# Reshaping a nanobody against a MIP18 family-like protein

The target is a MIP18 family-like domain-containing protein from Companilactobacillus.

Target sequence: MDKQIDVADQRAGDIMCALQSVVDPELGVDVVNLGMIYGVEIKDNVCEITMTLTHMWCPVSDYLKVAIDKAAISVEGIDRCNIKLVWEPKWTVDKMSRVARIAMNLE

Starting nanobody, numbered sequentially rather than by an antibody scheme: EVQLVESGGGLVQAGGSLRLSCVASGIGLLFRWIAWYRQPPGNERDWVATIFGTMTRYADSVKGRFTVSRDNAKNTLYLQMNSLEPEDTATYYCWDFVKQIWGQGTLVTVSS

In silico complex, binder last:
């Protein structure tokens, strides 16, 4: 197969699972359920995490980046993690999981 | 190279149904957010629906009528459009949150 399409790289799923342990200290919800993680890609043993923040000027962004990096490299076969911050589309409460919205009294 | 290619557009009568496809190449669709947008003639692009894993979201204007789904084996995103109205006439695009890219679009025309 000439295209680099990986229908499922198990490490990407393991990284998403590990990221559920990274809790935003302001909101008390993990970054995955907050809808902040737009995607995970793996090339060789390097993980690239594309994410956003709930606000463009987020005071906990450095904490989250460190925690996300630590969680990602905890997955076997991942040597390094690159975090790509994007602002399109902007984060909205609609990106939170239903469980997270209920826990925060948004439903 | 990374591409998103939409297809399945066409002319359909009001009340009808149509299924759009977005085939991805150079990327996998698992573990990322992908969305459908539409651009009515002479207007800006509007968000339609988003999927991430099993989680889906819909704009109020299409909720209950449109369903987004994914076939991982075919690396394809679908938009099932039911109960189509003339106001649904637009060019439909898929958008990848990770690569920040659009497809070329597929035109849907709903006649009365």
């Amino acid at each position: 197969m000439d295209k680099q399409i990986d229908v499922a790289d198990q490490r990407a799923g393991d990284i998403m699972c590990a990221l559920q342990s990274v809790v935003d200290p302001e909101l008390g919800v993990d970054v995955v359920n907050l809808g902040m993680i737009y995607g995970v890609e793996i090339k060789d043993n390097v993980c690239e995490i594309t994410m956003t923040l709930t606000h463009m000027w987020c005071p906990v962004s450095d904490y989250l980046k460190v925690a996300i990096d630590k969680a990602a490299i905890s997955v076997e076969g991942i040597d390094r993690c690159n975090i790509k911050l994007v602002w399109e589309p902007k984060w909205t409460v609609d990106k939170m999981s239903r469980v997270a919205r209920i826990a925060m009294n948004l439903e | 190279e990374v591409q998103l290619v939409e297809s399945g557009g066409g002319l359909v009568q009001a009340g009808g149904s149509l299924r759009l496809s977005c085939v991805a190449s150079g990327i996998g669709l698992l573990f990322r957010w992908i969305a459908w947008y539409r651009q009515p003639p002479g207007n800006e692009r509007d968000w339609v629906a988003t999927i991430f894993g099993t989680m889906t979201r819909y704009a109020d204007s299409v909720k209950g009528r449109f369903t987004v789904s994914r076939d991982n084996a075919k690396n394809t995103l679908y938009l099932q459009m039911n109960s189509l109205e003339p106001e649904d006439t637009a060019t439909y695009y898929c958008w990848d949150f990770v690569k920040q890219i659009w497809g070329q679009g597929t035109l849907v025309t709903v006649s009365s």

Every structure and binding effect here is a computed prediction, not a measurement.

## The CDR loops

The first variant has alanine in place of Val98, a CDR3 residue that rests against the target's Gly39, Glu41 and Thr50 and hydrogen-bonds through its backbone to Lys84. At first pass, this seems to hurt predicted binding. No reliable pose emerges, perhaps because this design depends on valine's packing.

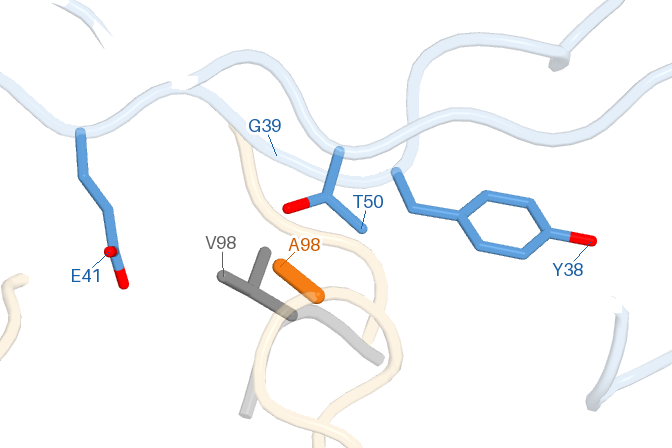
Alanine in place of Val98 near target Tyr38, Glu41 and Thr50, with old side chains gray, new ones orange and target residues blue. Dashes in these pictures mark polar contacts in a single prediction; a bond that most other predictions lack is treated as absent in the text.

In CDR2, Arg57 hydrogen-bonds to the backbone of target Asp94 and sits near target Arg101. With asparagine in its place, the nanobody is a tighter predicted binder and becomes the current lead. The hydrogen bond survives, while binder Trp95 and Phe97 gain contacts with target Pro89 and Lys95, respectively. Neutral asparagine probably relieves repulsion between the two arginines.

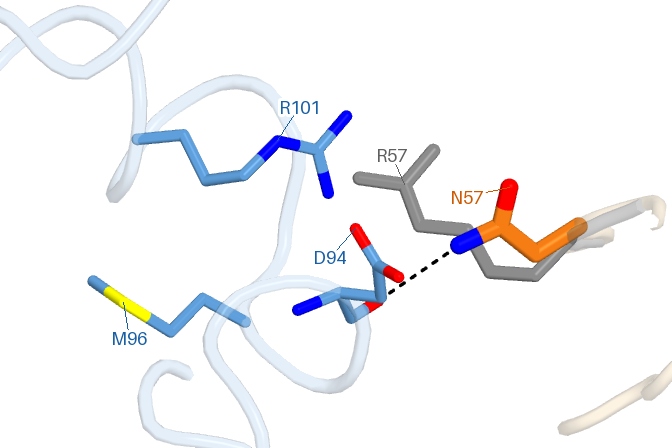
Asparagine in place of Arg57, with target Asp94, Met96 and Arg101.

Next come aspartate in place of Gly26, arginine in place of Gly28 and histidine in place of Phe52. Gly26 has no stable contact, Gly28 grazes target Ile5, and Phe52 lies against target Met16. Introduced together, they produce a large predicted loss in binding. The pose is uncertain; lost loop flexibility or poorer hydrophobic packing could be responsible.

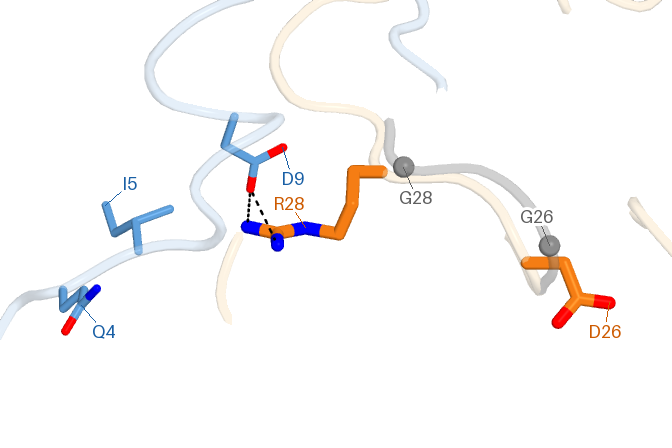
Aspartate and arginine in place of Gly26 and Gly28, with target Gln4, Ile5 and Asp9.

## Around the target's Tyr38

In CDR1, Trp33 touches target Tyr38 and Lys95, hydrogen-bonds to the Ile37 backbone and pairs its own backbone with Tyr38. Swapping in phenylalanine is expected to strengthen binding, making this the current lead. The backbone pairing stays, the Ile37 bond goes, and the ring settles against target Gly35, Ile37 and Tyr38. A compact, nonpolar ring may fit better here.

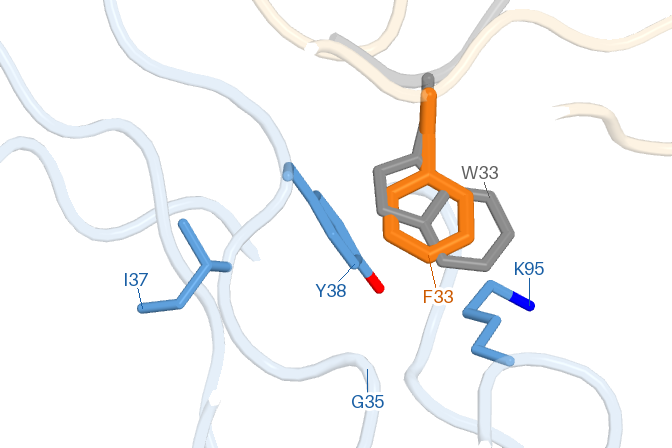
Phenylalanine in place of Trp33, with target Gly35, Ile37, Tyr38 and Lys95.

Another variant has tyrosine in place of Phe97, which contacts target Tyr38, Pro89 and Lys95 from CDR3. The prediction is that this greatly weakens binding. Tyrosine touches the same residues, so the contacts do not explain the drop.

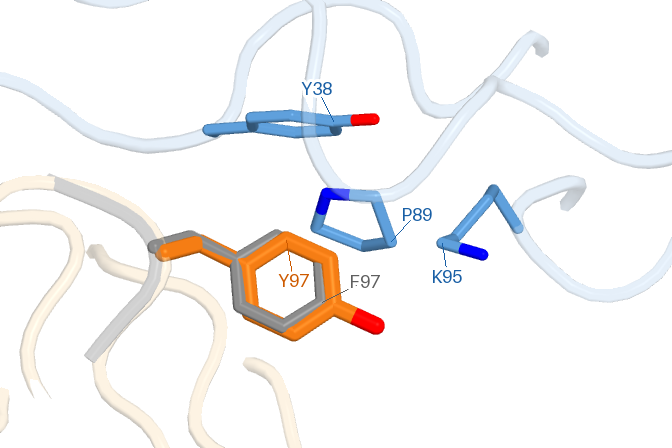
Tyrosine in place of Phe97, with target Tyr38, Pro89 and Lys95.

Now take glutamate in place of Gly26, histidine in place of Ile27 and tyrosine in place of Asn57. Gly26 has no lasting partner, Ile27 brushes target Val7 and Glu41, and Asn57 hydrogen-bonds to target Arg101 and the Asp94 backbone. When these go in, the modelled complex is far weaker, with no dependable pose. Losing asparagine's bonds may contribute, though its effect is not isolated.

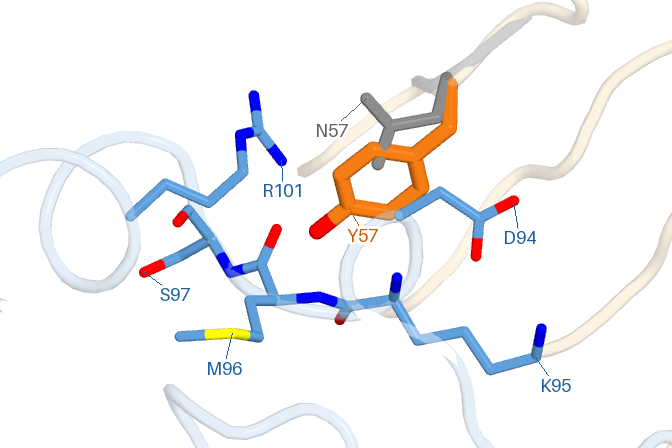
Tyrosine in place of Asn57, laid onto the earlier pose beside target Asp94, Met96 and Arg101.

## CDR1 and its neighbors

Binder Arg32 forms a salt bridge with target Glu41. A quick look at histidine in its place suggests little change in predicted binding, and the current lead stays. Histidine leans against Glu41, while binder Trp95 loses touch with target Pro89. The salt bridge appears dispensable.

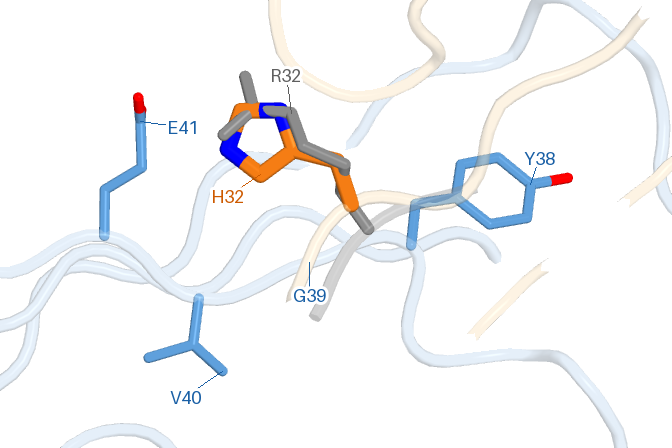
Histidine in place of Arg32, with target Tyr38, Val40 and Glu41.

The next variant has lysine in place of Arg32, tryptophan in place of Phe52 and arginine in place of Asn57. The old residues engage target Glu41, Met16 and the Asp94–Arg101 patch, respectively. The result is a looser predicted binder than the current lead, in a different pose. Lys32 skims target Leu106, Trp52 meets Met104, and Arg57 reaches the target's Pro25, Leu27 and Gly28. Restored charge repulsion at the original site is one possible cause.

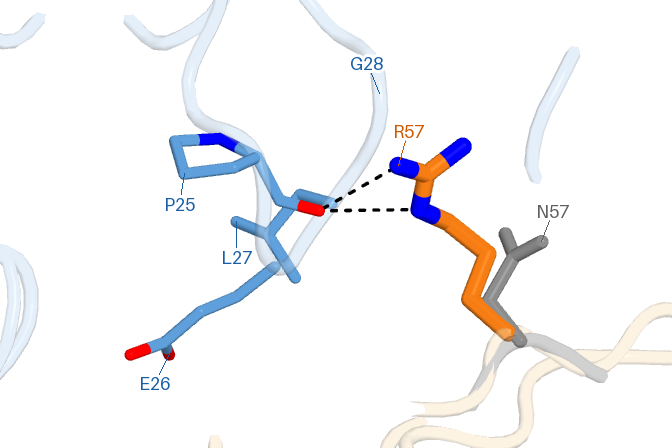
Arginine in place of Asn57 beside target Pro25, Leu27 and Gly28, with the old binder laid onto the new pose.

Binder Leu30 only grazes target Val7. Methionine in its place produces essentially no change in predicted binding and is not kept. Its contact is equally faint, suggesting that this position contributes little.

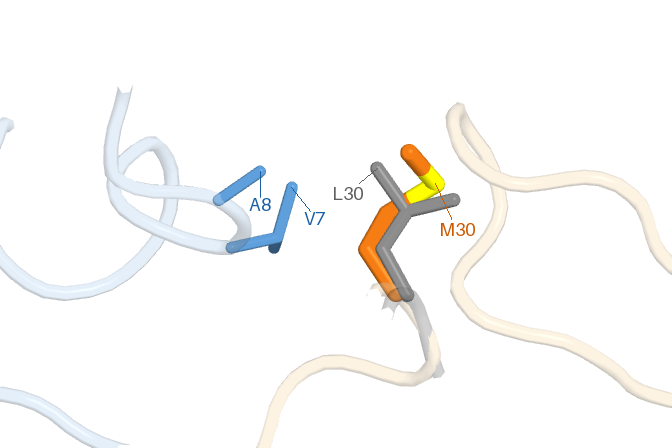
Methionine in place of Leu30, with target Val7 and Ala8.

Binder Phe33 sits against target Gly35, Ile37 and Tyr38. Swapping in tyrosine leaves a weaker predicted binder. The backbone pairing with Tyr38 holds, but the Gly35 contact disappears. The added hydroxyl may be awkward in a tight space.

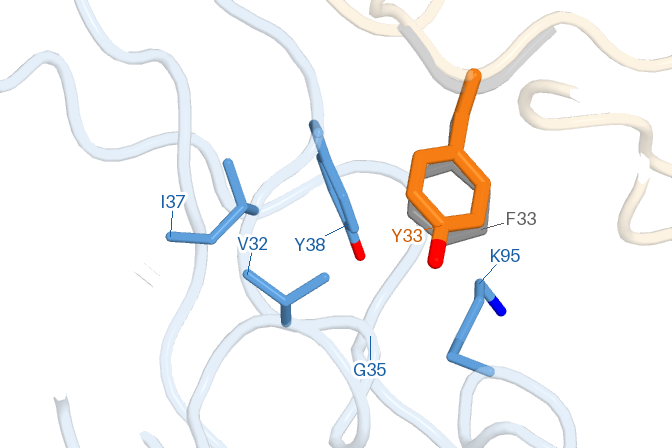
Tyrosine in place of Phe33, with target Gly35, Ile37 and Tyr38.

What about isoleucine in place of Phe33, against the same target residues? The expectation is that it weakens binding sharply. No trustworthy pose forms. Isoleucine is hydrophobic too, but its branched shape probably cannot stand in for a flat ring.

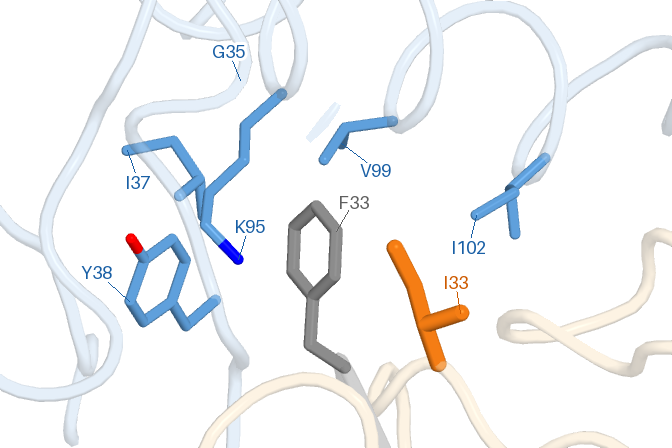
Isoleucine in place of Phe33, with target Gly35, Ile37, Tyr38 and Lys95.

## Where CDR1 and CDR3 meet the target

This variant combines tyrosine in place of Phe31, histidine in place of Arg32 and tyrosine in place of Phe97. Phe31 touches target Ala12 and Gly13 and pairs backbones with Val40. Arg32 bridges to target Glu41, and Phe97 contacts target Tyr38, Pro89 and Lys95. With all three replacements, the modelled complex is tighter, and this becomes the current lead.

Both tyrosines keep their predecessors' contacts, and His32 hydrogen-bonds to Glu41. Binder Val98 gains target Tyr38, while Phe33 loses target Ile37. Alone, His32 is neutral and Tyr97 very unfavorable, so the gain may come from Tyr31 or from the combination.

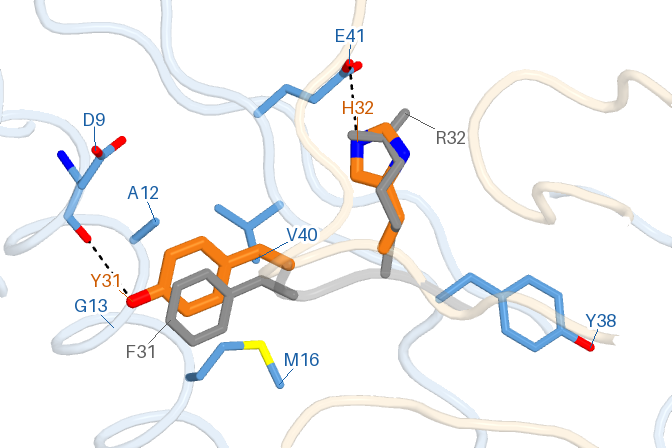
Tyrosine and histidine in place of Phe31 and Arg32, with target Ala12, Gly13, Val40 and Glu41.

Alanine in place of Val98 returns, with valine now touching target Tyr38, Gly39, Glu41 and Thr50 and bonding through its backbone to Lys84. This time it seems to help predicted binding, and the variant becomes the current lead. Alanine keeps only Tyr38 and Thr50, which does not explain the gain. The intervening replacements have apparently changed what fits here.

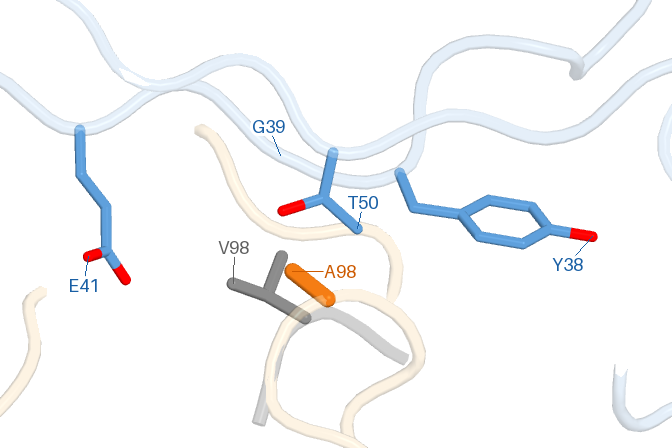
Alanine in place of Val98, with target Tyr38, Gly39, Glu41 and Thr50.

Next are aspartate in place of Gly26, arginine in place of Tyr31 and glutamate in place of Tyr97. Gly26 brushes target Ile5, Tyr31 covers target Ala12, Gly13 and Met16, and Tyr97 meets target Tyr38, Pro89 and Lys95. The resulting nanobody is a far looser predicted binder, with an unresolved pose. Trading two packed rings for charges is a plausible cause.

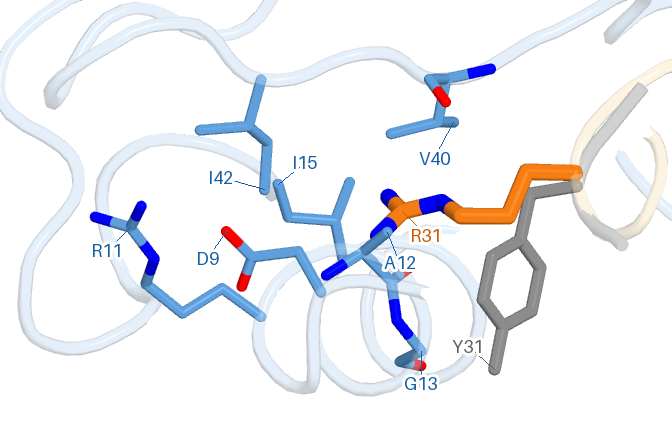
Arginine in place of Tyr31, laid onto the earlier pose beside target Ala12, Gly13 and Val40.

Another variant has valine in place of Ile27, alanine in place of Gly28 and isoleucine in place of Phe33. Ile27 skims target Ile5 and Glu41, Gly28 has no consistent contact, and Phe33 rests on target Tyr38 and Lys95. Together they produce a steep predicted loss and no reliable pose. Ile33 is the likeliest cause, since it does the same alone in an earlier lead.

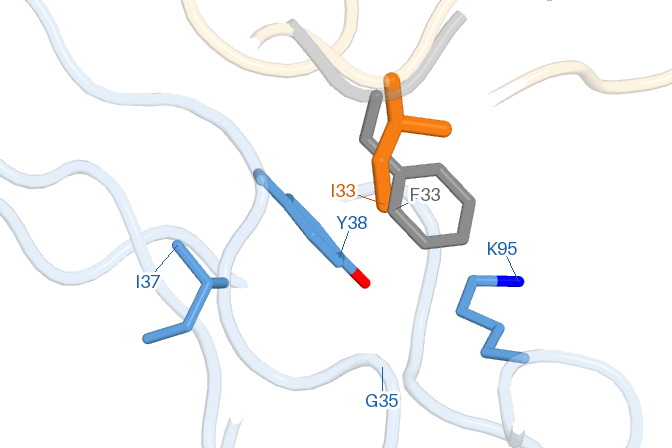
Isoleucine in place of Phe33, with target Gly35, Ile37, Tyr38 and Lys95.

Binder Met55 touches target Ser97, Ala98 touches target Tyr38 and Thr50, and Lys99 forms a salt bridge with target Glu41. Swapping in tyrosine, leucine and tyrosine, respectively, leaves a much weaker predicted binder. With no convincing pose, crowding and the lost salt bridge both remain possible explanations.

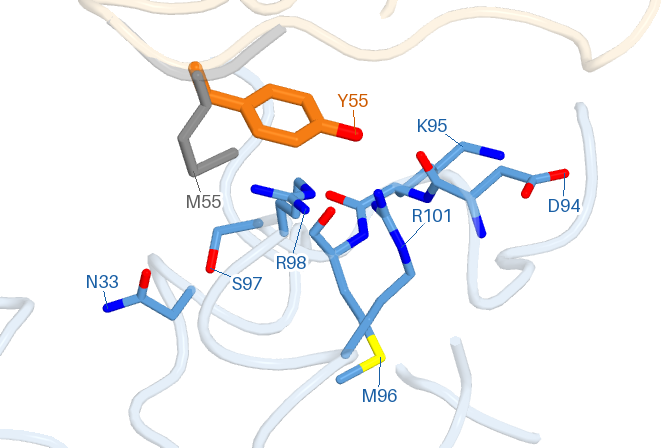
Tyrosine in place of Met55, laid onto the earlier pose beside target Asp94, Ser97 and Arg101.

## What this target wants

The best design carries Tyr31, His32, Phe33, Asn57, Tyr97 and Ala98. It has a confidently modelled interface and is predicted to bind far better than the starting nanobody.

Final sequence: EVQLVESGGGLVQAGGSLRLSCVASGIGLLYHFIAWYRQPPGNERDWVATIFGTMTNYADSVKGRFTVSRDNAKNTLYLQMNSLEPEDTATYYCWDYAKQIWGQGTLVTVSS

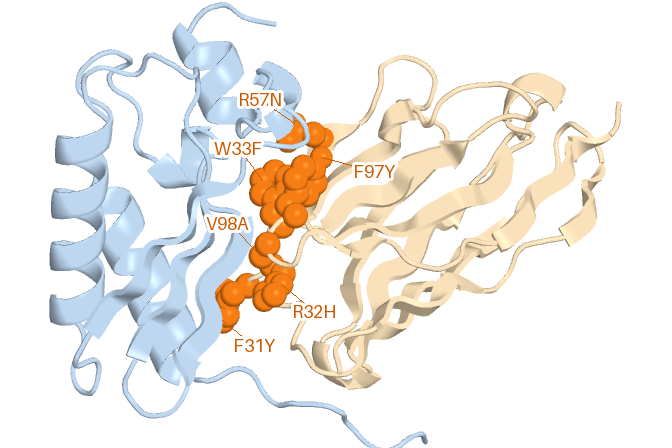
The final complex, with the target pale blue, the binder pale orange and side chains that differ from the start as orange spheres.

The predictions favor aromatic packing around the target's Tyr38, supplied by binder positions 33 and 97. Phenylalanine is the best residue tried at 33. CDR1 pairs its backbone with target Tyr38 and Val40, while rings at binder positions 31 and 52 cover target Met16.

The polar contacts favor neutral asparagine at binder position 57, hydrogen-bonding to target Arg101 and the Asp94 and Met96 backbones. Binder His32 and Lys99 engage target Glu41, and binder Gln100 bonds to the backbone of target Glu88.

The predictions discourage isoleucine or tyrosine at 33 and arginine at 57. More tentatively, since these changes come only in groups, they argue against replacing Gly26, Gly28 or Phe52, or putting charges at 31 and 97. Tyr97 and Ala98 are favored only in the right company, so judge them alongside the rest of the interface.